Designing a minibinder for an AraC family transcriptional regulator from Fulvivirga imtechensis

Target sequence: MLTPGDSHSFSTMRYTKFHCIRFLPELFTQENNDTRSIFYQLKESISYHNRLSGMPLESLDERPLVIALIEQVLKESSLRSQQHELIIKSSIGLILQFLLRSVGRGRHDGGYGLSTNLTIDNMLNYVRFNITDNAKLTKKVMASFFNISPHYIGEYFKKHCGMSLRDYIVKCKLSHIERKMLNNNLSISQIAVELGFVDESHLCKFVKRCTGQSPTNYRKKLE

Starting binder: DDDDEELYLLFVLIDEDGNVTLAFKLATGDEEEDEIKRFISMFGVDEEFNLIVSKDDDGRRRR

Backbone model:
């Protein structure tokens, strides 16, 4: 896995192509709830300081697909043939899905996952992947994962992230709640269960504390 | 709203062996060039391509 600042100064890693696709969130405003949920998930993965590092695609099957999709976007933007806008939008959407899948693979214990190296980016990834399992988000368990003392982990997090570990967990949970609220088939009670809240009342208290609104009213604002 | 409008930046990096790295960042219009320069400097790329895709036919292009 490549990380920012890795010094492979010899000739092992040199990117031959670099693409930056810039788009407004409104590109996908006419999409179904699943597509909008992608953007909330991506915003959730953006740290308070915009620290999401590059994510290597480990799947050999997905690499050629992503390459073909970006090449199609370039072709469509140049030729502007019939339906080029829809094809570009759909292609970008698929690339974003592969990005989300790559992030999700970090939850797998089989070596895809969370690095035990103590860096702020690894700690942010740990919290995001374990957001529904409160037992894994205690300082004691996190400290064991990163092989440091529980007294140190809170200080390290705040120093390098700029906010406390607890505040970051709260921010991530709210983002997850918002994503679930975009699914009209989920009741507030079901959202509480899926996110590891004791019951709907605890979710309600949490949402009111974070937003000043009941879950029902907050959900209406998202729609 | 226009000047502070948030942009999504999707980075796709491809090396000589076909390895793909993806990144996603959020930037305001004032910050986007600095974010792109920072990302390029981290990875030492040979070629840059930028595509701005806005809603509808906004026509705002960066080339």
């Amino acid at each position: 896995m490549l990380t920012p600042g890795d010094s492979h100064s010899f000739s092992t890693m040199r990117y031959t192509k670099f693409h930056c696709i810039r788009f407004l969130p409104e590109l996908f405003t006419q999409e179904n709830n699943d597509t909008r949920s992608i953007f909330y998930q991506l915003k959730e993965s953006i740290s308070y300081h915009n620290r999401l590092s590059g994510m290597p695609l480990e799947s050999l099957d997905e690499r050629p697909l992503v390459i073909a999709l970006i090449e199609q976007v370039l072709k469509e933007s140049s030729l502007r043939s019939q339906q080029h806008e829809l094809i570009i939008k759909s292609s970008i959407g698929l690339i974003l899905q592969f990005l989300l899948r790559s992030v999700g693979r970090g939850r797998h214990d089989g070596g895809y996952g969370l690095s035990t190296n103590l860096t702020i980016d690894n700690m942010l990834n740990y919290v995001r992947f374990n957001i529904t399992d409160n037992a894994k988000l205690t300082k004691k368990v996190m400290a064991s994962f990163f092989n440091i003392s529980p007294h140190y982990i809170g200080e390290y997090f705040k120093k390098h992230c700029g906010m406390s570990l607890r505040d970051y967990i709260v921010k991530c949970k709210l983002s997850h709640i918002e994503r679930k609220m975009l699914n009209n088939n989920l009741s507030i009670s079901q959202i509480a269960v899926e996110l590891g809240f004791v019951d709907e009342s605890h979710l309600c208290k949490f949402v009111k504390r974070c937003t000043g609104q009941s879950p029902t009213n907050y959900r209406k604002k998202l729609e | 709203d226009d000047d502070d409008e948030e942009l999504y930046l999707l980075f796709v990096l491809i090396d000589e062996d076909g390895n793909v790295t993806l990144a996603f960042k959020l930037a305001t219009g004032d910050e986007e060039e600095d974010e792109i320069k920072r990302f390029i400097s981290m990875f030492g790329v040979d070629e840059e391509f930028n595509l701005i895709v806005s809603k509808d036919d906004d026509g705002r292009r960066r080339r």

Every structure and binding outcome described here was predicted by computation, and none was measured.

1. L7K + F24H left predicted affinity about the same, so the starting design remained the current lead. Binder Lys7 touched target Leu24, as leucine had. Binder His24 kept target Ile46 and Leu99 but lost Leu42 and Leu96, suggesting some tolerance for a smaller, more polar ring.

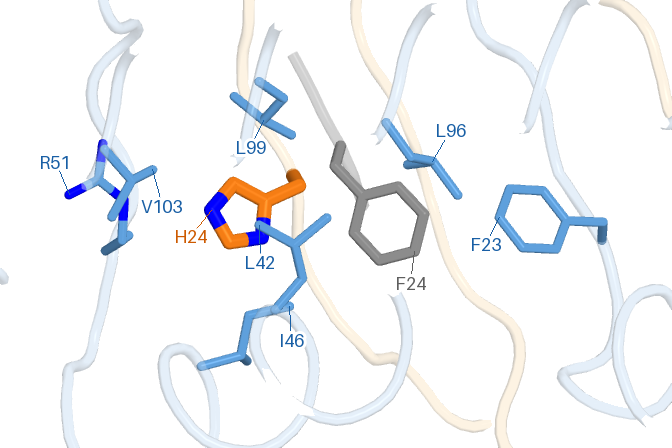
F24H near target Leu42, Ile46, Leu96 and Leu99, with the old side chain gray, the new one orange and target residues blue. The close-ups each come from a single predicted structure, whose polar contacts are dashed; a bond that most other predictions lack is treated as absent in the text.

2. I14D + L51I was predicted to destabilize the complex severely and was dropped. The variant could not be placed reliably. Binder Ile14 had rested on target Ile67 while its backbone paired with Thr16 and Lys17; binder Leu51 had only grazed the target. A charge beside hydrophobic Ile67 was the likelier problem.

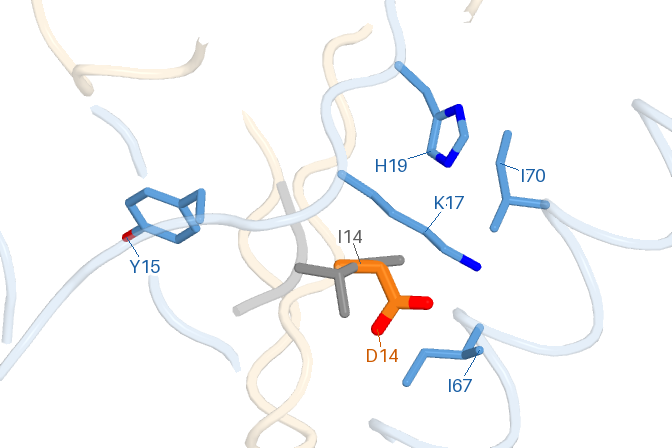
I14D overlaid on the earlier pose, near target Lys17, His19, Ile67 and Ile70.

3. With L10R + E32G + F49L, the modelled interface deteriorated sharply, leaving no dependable pose, and the current lead stood. Binder Leu10 had nestled against target Ile21, Ile95 and Leu96, an unpromising place for arginine. Glycine also removed the carboxylate that binder Glu32 had offered target Arg22. Binder Phe49 had made little contact.

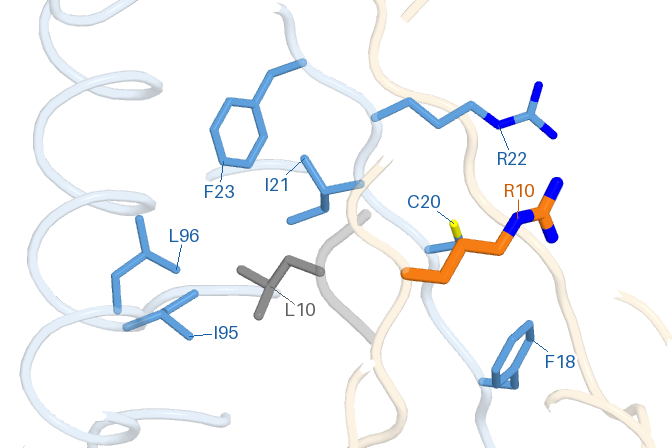
L10R overlaid on the earlier pose, near target Ile21, Phe23, Ile95 and Leu96.

4. N50K + D56H had a neutral predicted effect and was not kept. Binder position 50 lost a marginal contact with target Cys20, and binder His56 only brushed target Leu24. Both positions were peripheral in this pose, which probably explained their tolerance.

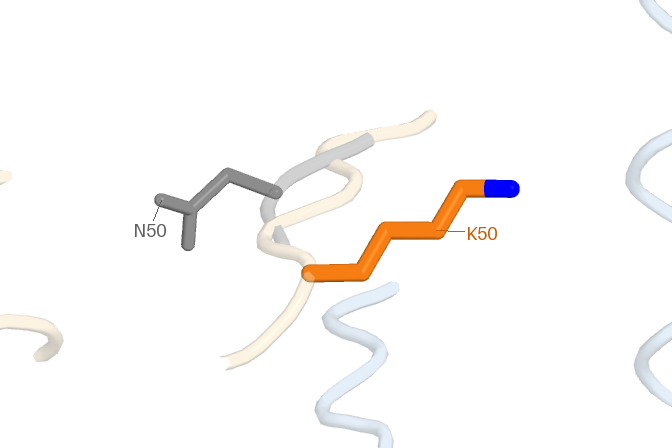
N50K, with no target residue close enough to be drawn.

5. D46S + E47Y was about as likely to bind, by the model, and the current lead was retained. Binder Ser46 gave up the aspartate's contacts with target Arg14, Tyr15 and Thr16. Binder Tyr47 lay along target Tyr15 through Phe18, where glutamate had made no lasting contact. Loss and gain may have cancelled.

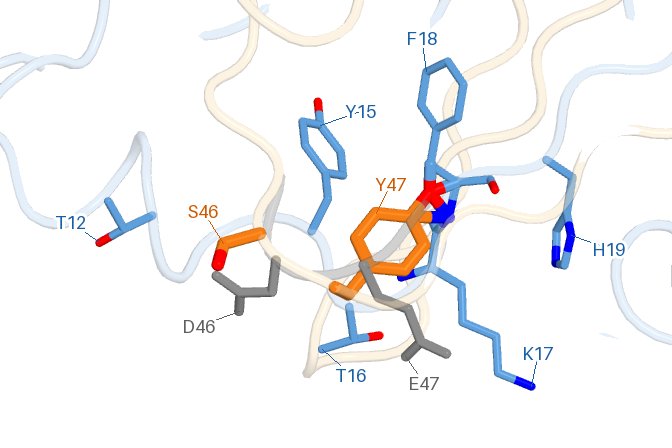
D46S + E47Y beside target Tyr15, Thr16, Lys17 and Phe18.

6. The predicted effect of F11K + D46Y was negative, and the pair was discarded. No trustworthy pose emerged. Binder Phe11 had covered target Phe18 and Cys20, a nonpolar surface that lysine would suit poorly. Binder position 46 had accepted serine, although a bulky tyrosine could also have contributed.

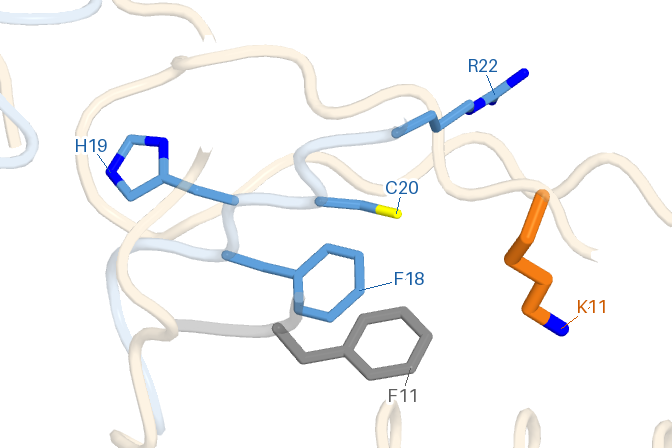
F11K overlaid on the earlier pose, near target Phe18, His19, Cys20 and Arg22.

7. L7W + T21I + L22I was predicted to stabilize the complex greatly and became the current lead. Binder Trp7 spread across target Arg22, Phe23 and Leu24, where leucine had reached only Leu24. Binder Ile21 exchanged threonine's contacts with target Tyr15, including a hydrogen bond, for packing against Pro56 and Phe129. Binder Ile22 kept its backbone pairing with target Met55 and added Leu57 and Val66 to its neighbours Ile95 and Leu99. Broader hydrophobic burial plausibly explained the gain, though no replacement was tested alone.

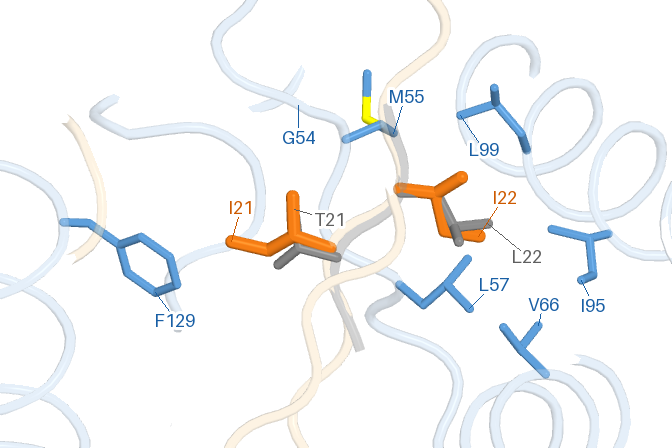
L22I + T21I among target Gly54, Met55, Leu57, Val66, Ile95, Leu99 and Phe129.

8. Predicted affinity was much lower for F24L + I40L + V45Q, which was set aside. Binder Leu24 lost target Phe39 but reached Phe23 and Ile46. Binder Leu40 still touched target Phe18, whereas Gln45 abandoned the contact valine had made there, and the binder shifted. Since position 24 had tolerated histidine, disturbed packing around target Phe18 was a plausible cause, though losing the ring may also have mattered.

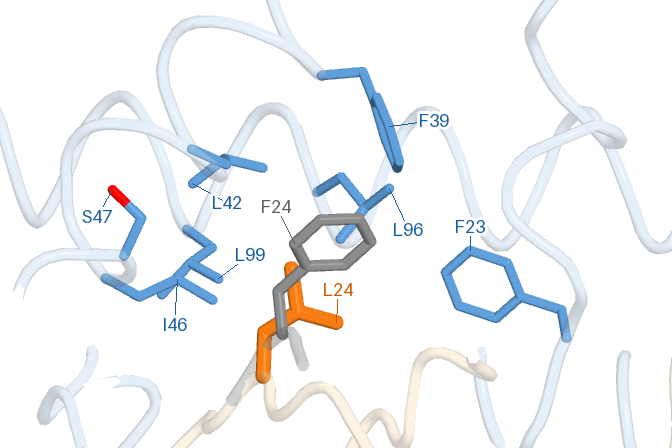
F24L among target Phe23, Phe39, Leu42, Ile46 and Leu96.

9. The modelled interface improved with F49T + L51I, and both replacements joined the current lead. The binder's third strand, initially marginal, already paired with target Phe18, Cys20 and Arg22 before this trial. Binder Thr49 preserved that pairing and phenylalanine's contact with target Leu74, lost Lys17, and added a hydrogen bond to His19. Binder Ile51 traded target Ser77 for the hydrophobic Ile21 and Leu74. Both new residues were beta-branched, a shape that generally favors strands and may have helped.

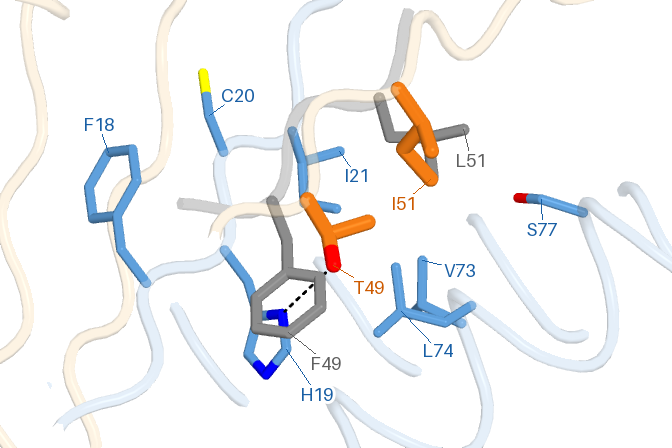
F49T + L51I beside target His19, Ile21, Leu74 and Ser77.

10. K25Y + T49S + N50K was far less likely to bind, by the model, and was not adopted. Binder Tyr25 preserved a hydrogen bond to the backbone of target Leu52. Binder Ser49 still bonded to target His19 but, lacking threonine's methyl group, lost Leu74. Binder Lys50 forfeited asparagine's hydrogen bond to target Arg22. Lysine had been tolerated in trial 4, but this strand had since become part of the interface.

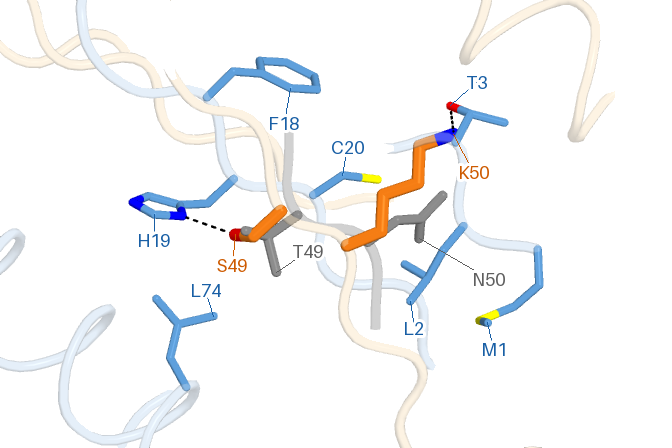
T49S + N50K near target Phe18, His19, Cys20 and Leu74.

11. E16Q + N19L + V20I lowered predicted affinity, leaving the current lead in place. Binder Gln16 kept its contacts with target Arg14 and Tyr15 but no longer offered a negative charge. Binder Leu19 could not reproduce asparagine's hydrogen bond to target Arg63. Binder Ile20 added target Val66, apparently too little to compensate.

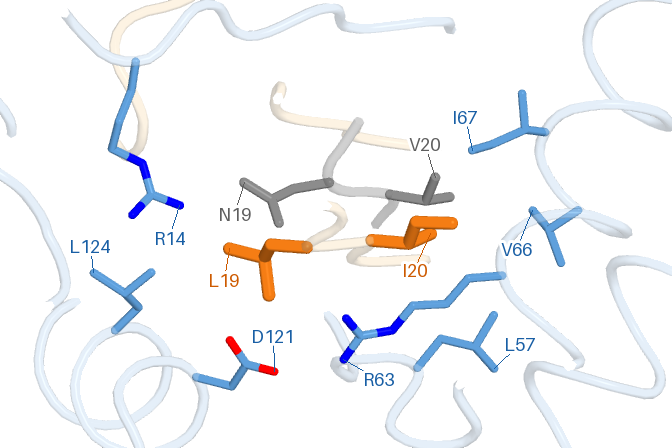
V20I + N19L near target Leu57, Arg63, Val66 and Ile67.

12. I40M + V53L + R62Q had a strongly negative predicted effect and was discarded. Binder Met40 stayed on target Phe18, Leu53 added target Ile21 to valine's partners Leu27 and Ile88, and position 62 remained uninvolved. These contacts did not explain the decline, although elsewhere binder Asp15 lost its salt bridge to target Arg14.

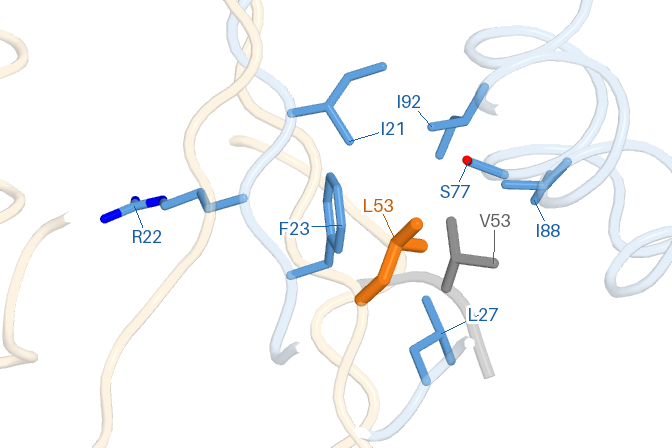
V53L among target Ile21, Arg22, Leu27 and Ile88.

13. Y8W + L10S + E16A was predicted to destabilize the complex markedly and was not carried forward. Binder Tyr8 had paired with target Phe23 and lain against Pro25, Phe39 and Lys43; tryptophan instead met Cys20 and Arg22. Binder Ser10 lost target Ile95 and its backbone pairing with Ile21, while Ala16 lost target Tyr15. The first strand had moved, perhaps because its side chains no longer fitted their pockets.

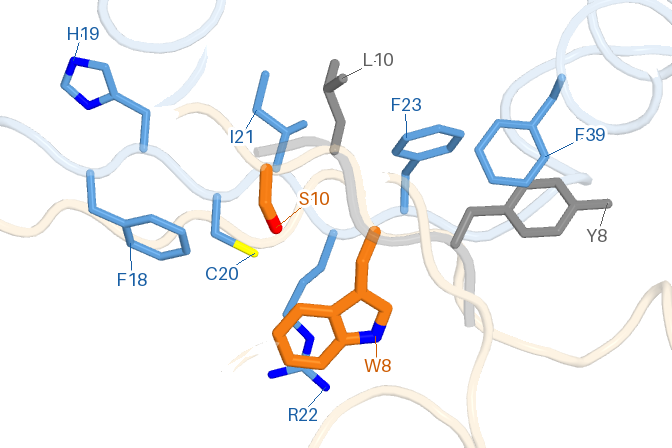
Y8W + L10S near target Cys20, Ile21, Arg22, Phe23 and Phe39.

14. Under V12I + E16M + G44Q, the modelled interface deteriorated badly, and the current lead held. No reliable pose was found, so the cause stayed uncertain. Binder Val12 had fitted against target Ile70, Glu16 had engaged target Arg14 and Tyr15, and the backbone of Gly44 had bonded to target Arg179. Extra bulk, lost charge or reduced loop flexibility could each have mattered.

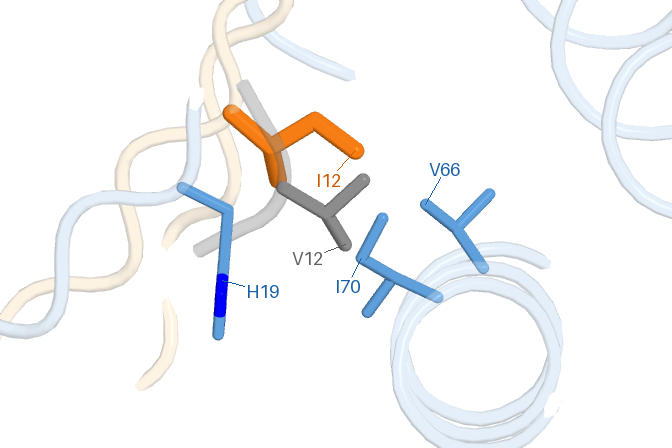
V12I near target His19, Val66 and Ile70.

15. Y8F + T49F + I51S gave much lower predicted affinity and was dropped. Binder Phe8 retained tyrosine's contacts. Binder Phe49 and Ser51, however, lost their backbone pairing with the target and their packing on its Leu74. Phenylalanine at 49 had supported that pairing before trial 9, so the small, polar serine at 51 was the stronger suspect.

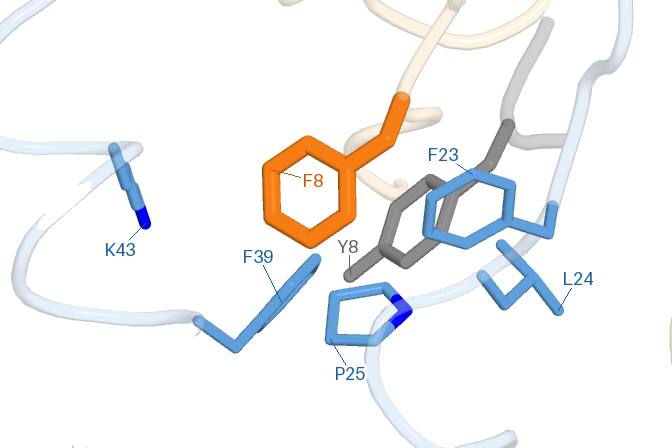
Y8F beside target Phe23, Pro25, Phe39 and Lys43.

The best design came from trial 9 and carried L7W + T21I + L22I + F49T + L51I. By the model, it was far more likely to bind than the starting design, and its interface was predicted with confidence.

Final binder: DDDDEEWYLLFVLIDEDGNVIIAFKLATGDEEEDEIKRFISMFGVDEETNIIVSKDDDGRRRR

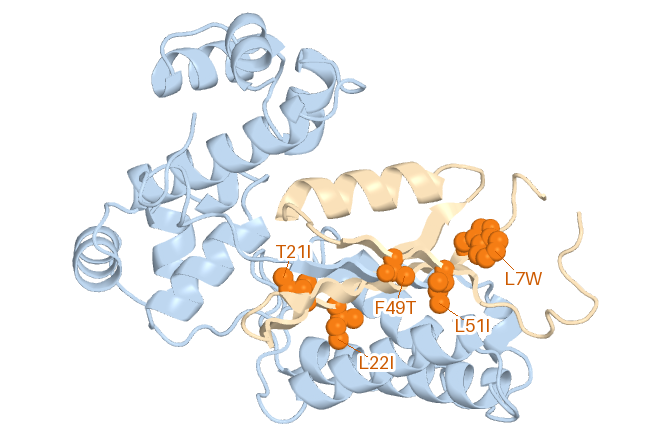
The final complex, with the target pale blue, the binder pale orange and side chains that differ from the start as orange spheres.

The predictions favored a binder whose first and third strands paired with the target segment from Thr16 to Phe23, and whose second strand paired with target Met55 and Leu57. Hydrophobic side chains supported this framework: binder Tyr8 and Phe24 near target Phe39, Leu10 and Ile22 on Ile95, Val12 on Ile70, Ile14 on Ile67, and Phe11, Ile40 and Val45 around Phe18. The gains came with a broad aromatic at binder position 7, isoleucines at 21, 22 and 51, and a threonine at 49 that reached both target His19 and Leu74.

At the edges, the predictions favored keeping acidic binder residues at 15 to 17 near target Arg14 and at 32 and 33 near Arg22, with asparagines at 19 and 50 bonding to target Arg63 and Arg22. They argued against charges at binder positions 10, 11 and 14, serine at 10 or 51, and anything that displaced the paired strands. Because every trial combined replacements, these preferences remained inferences for any single position.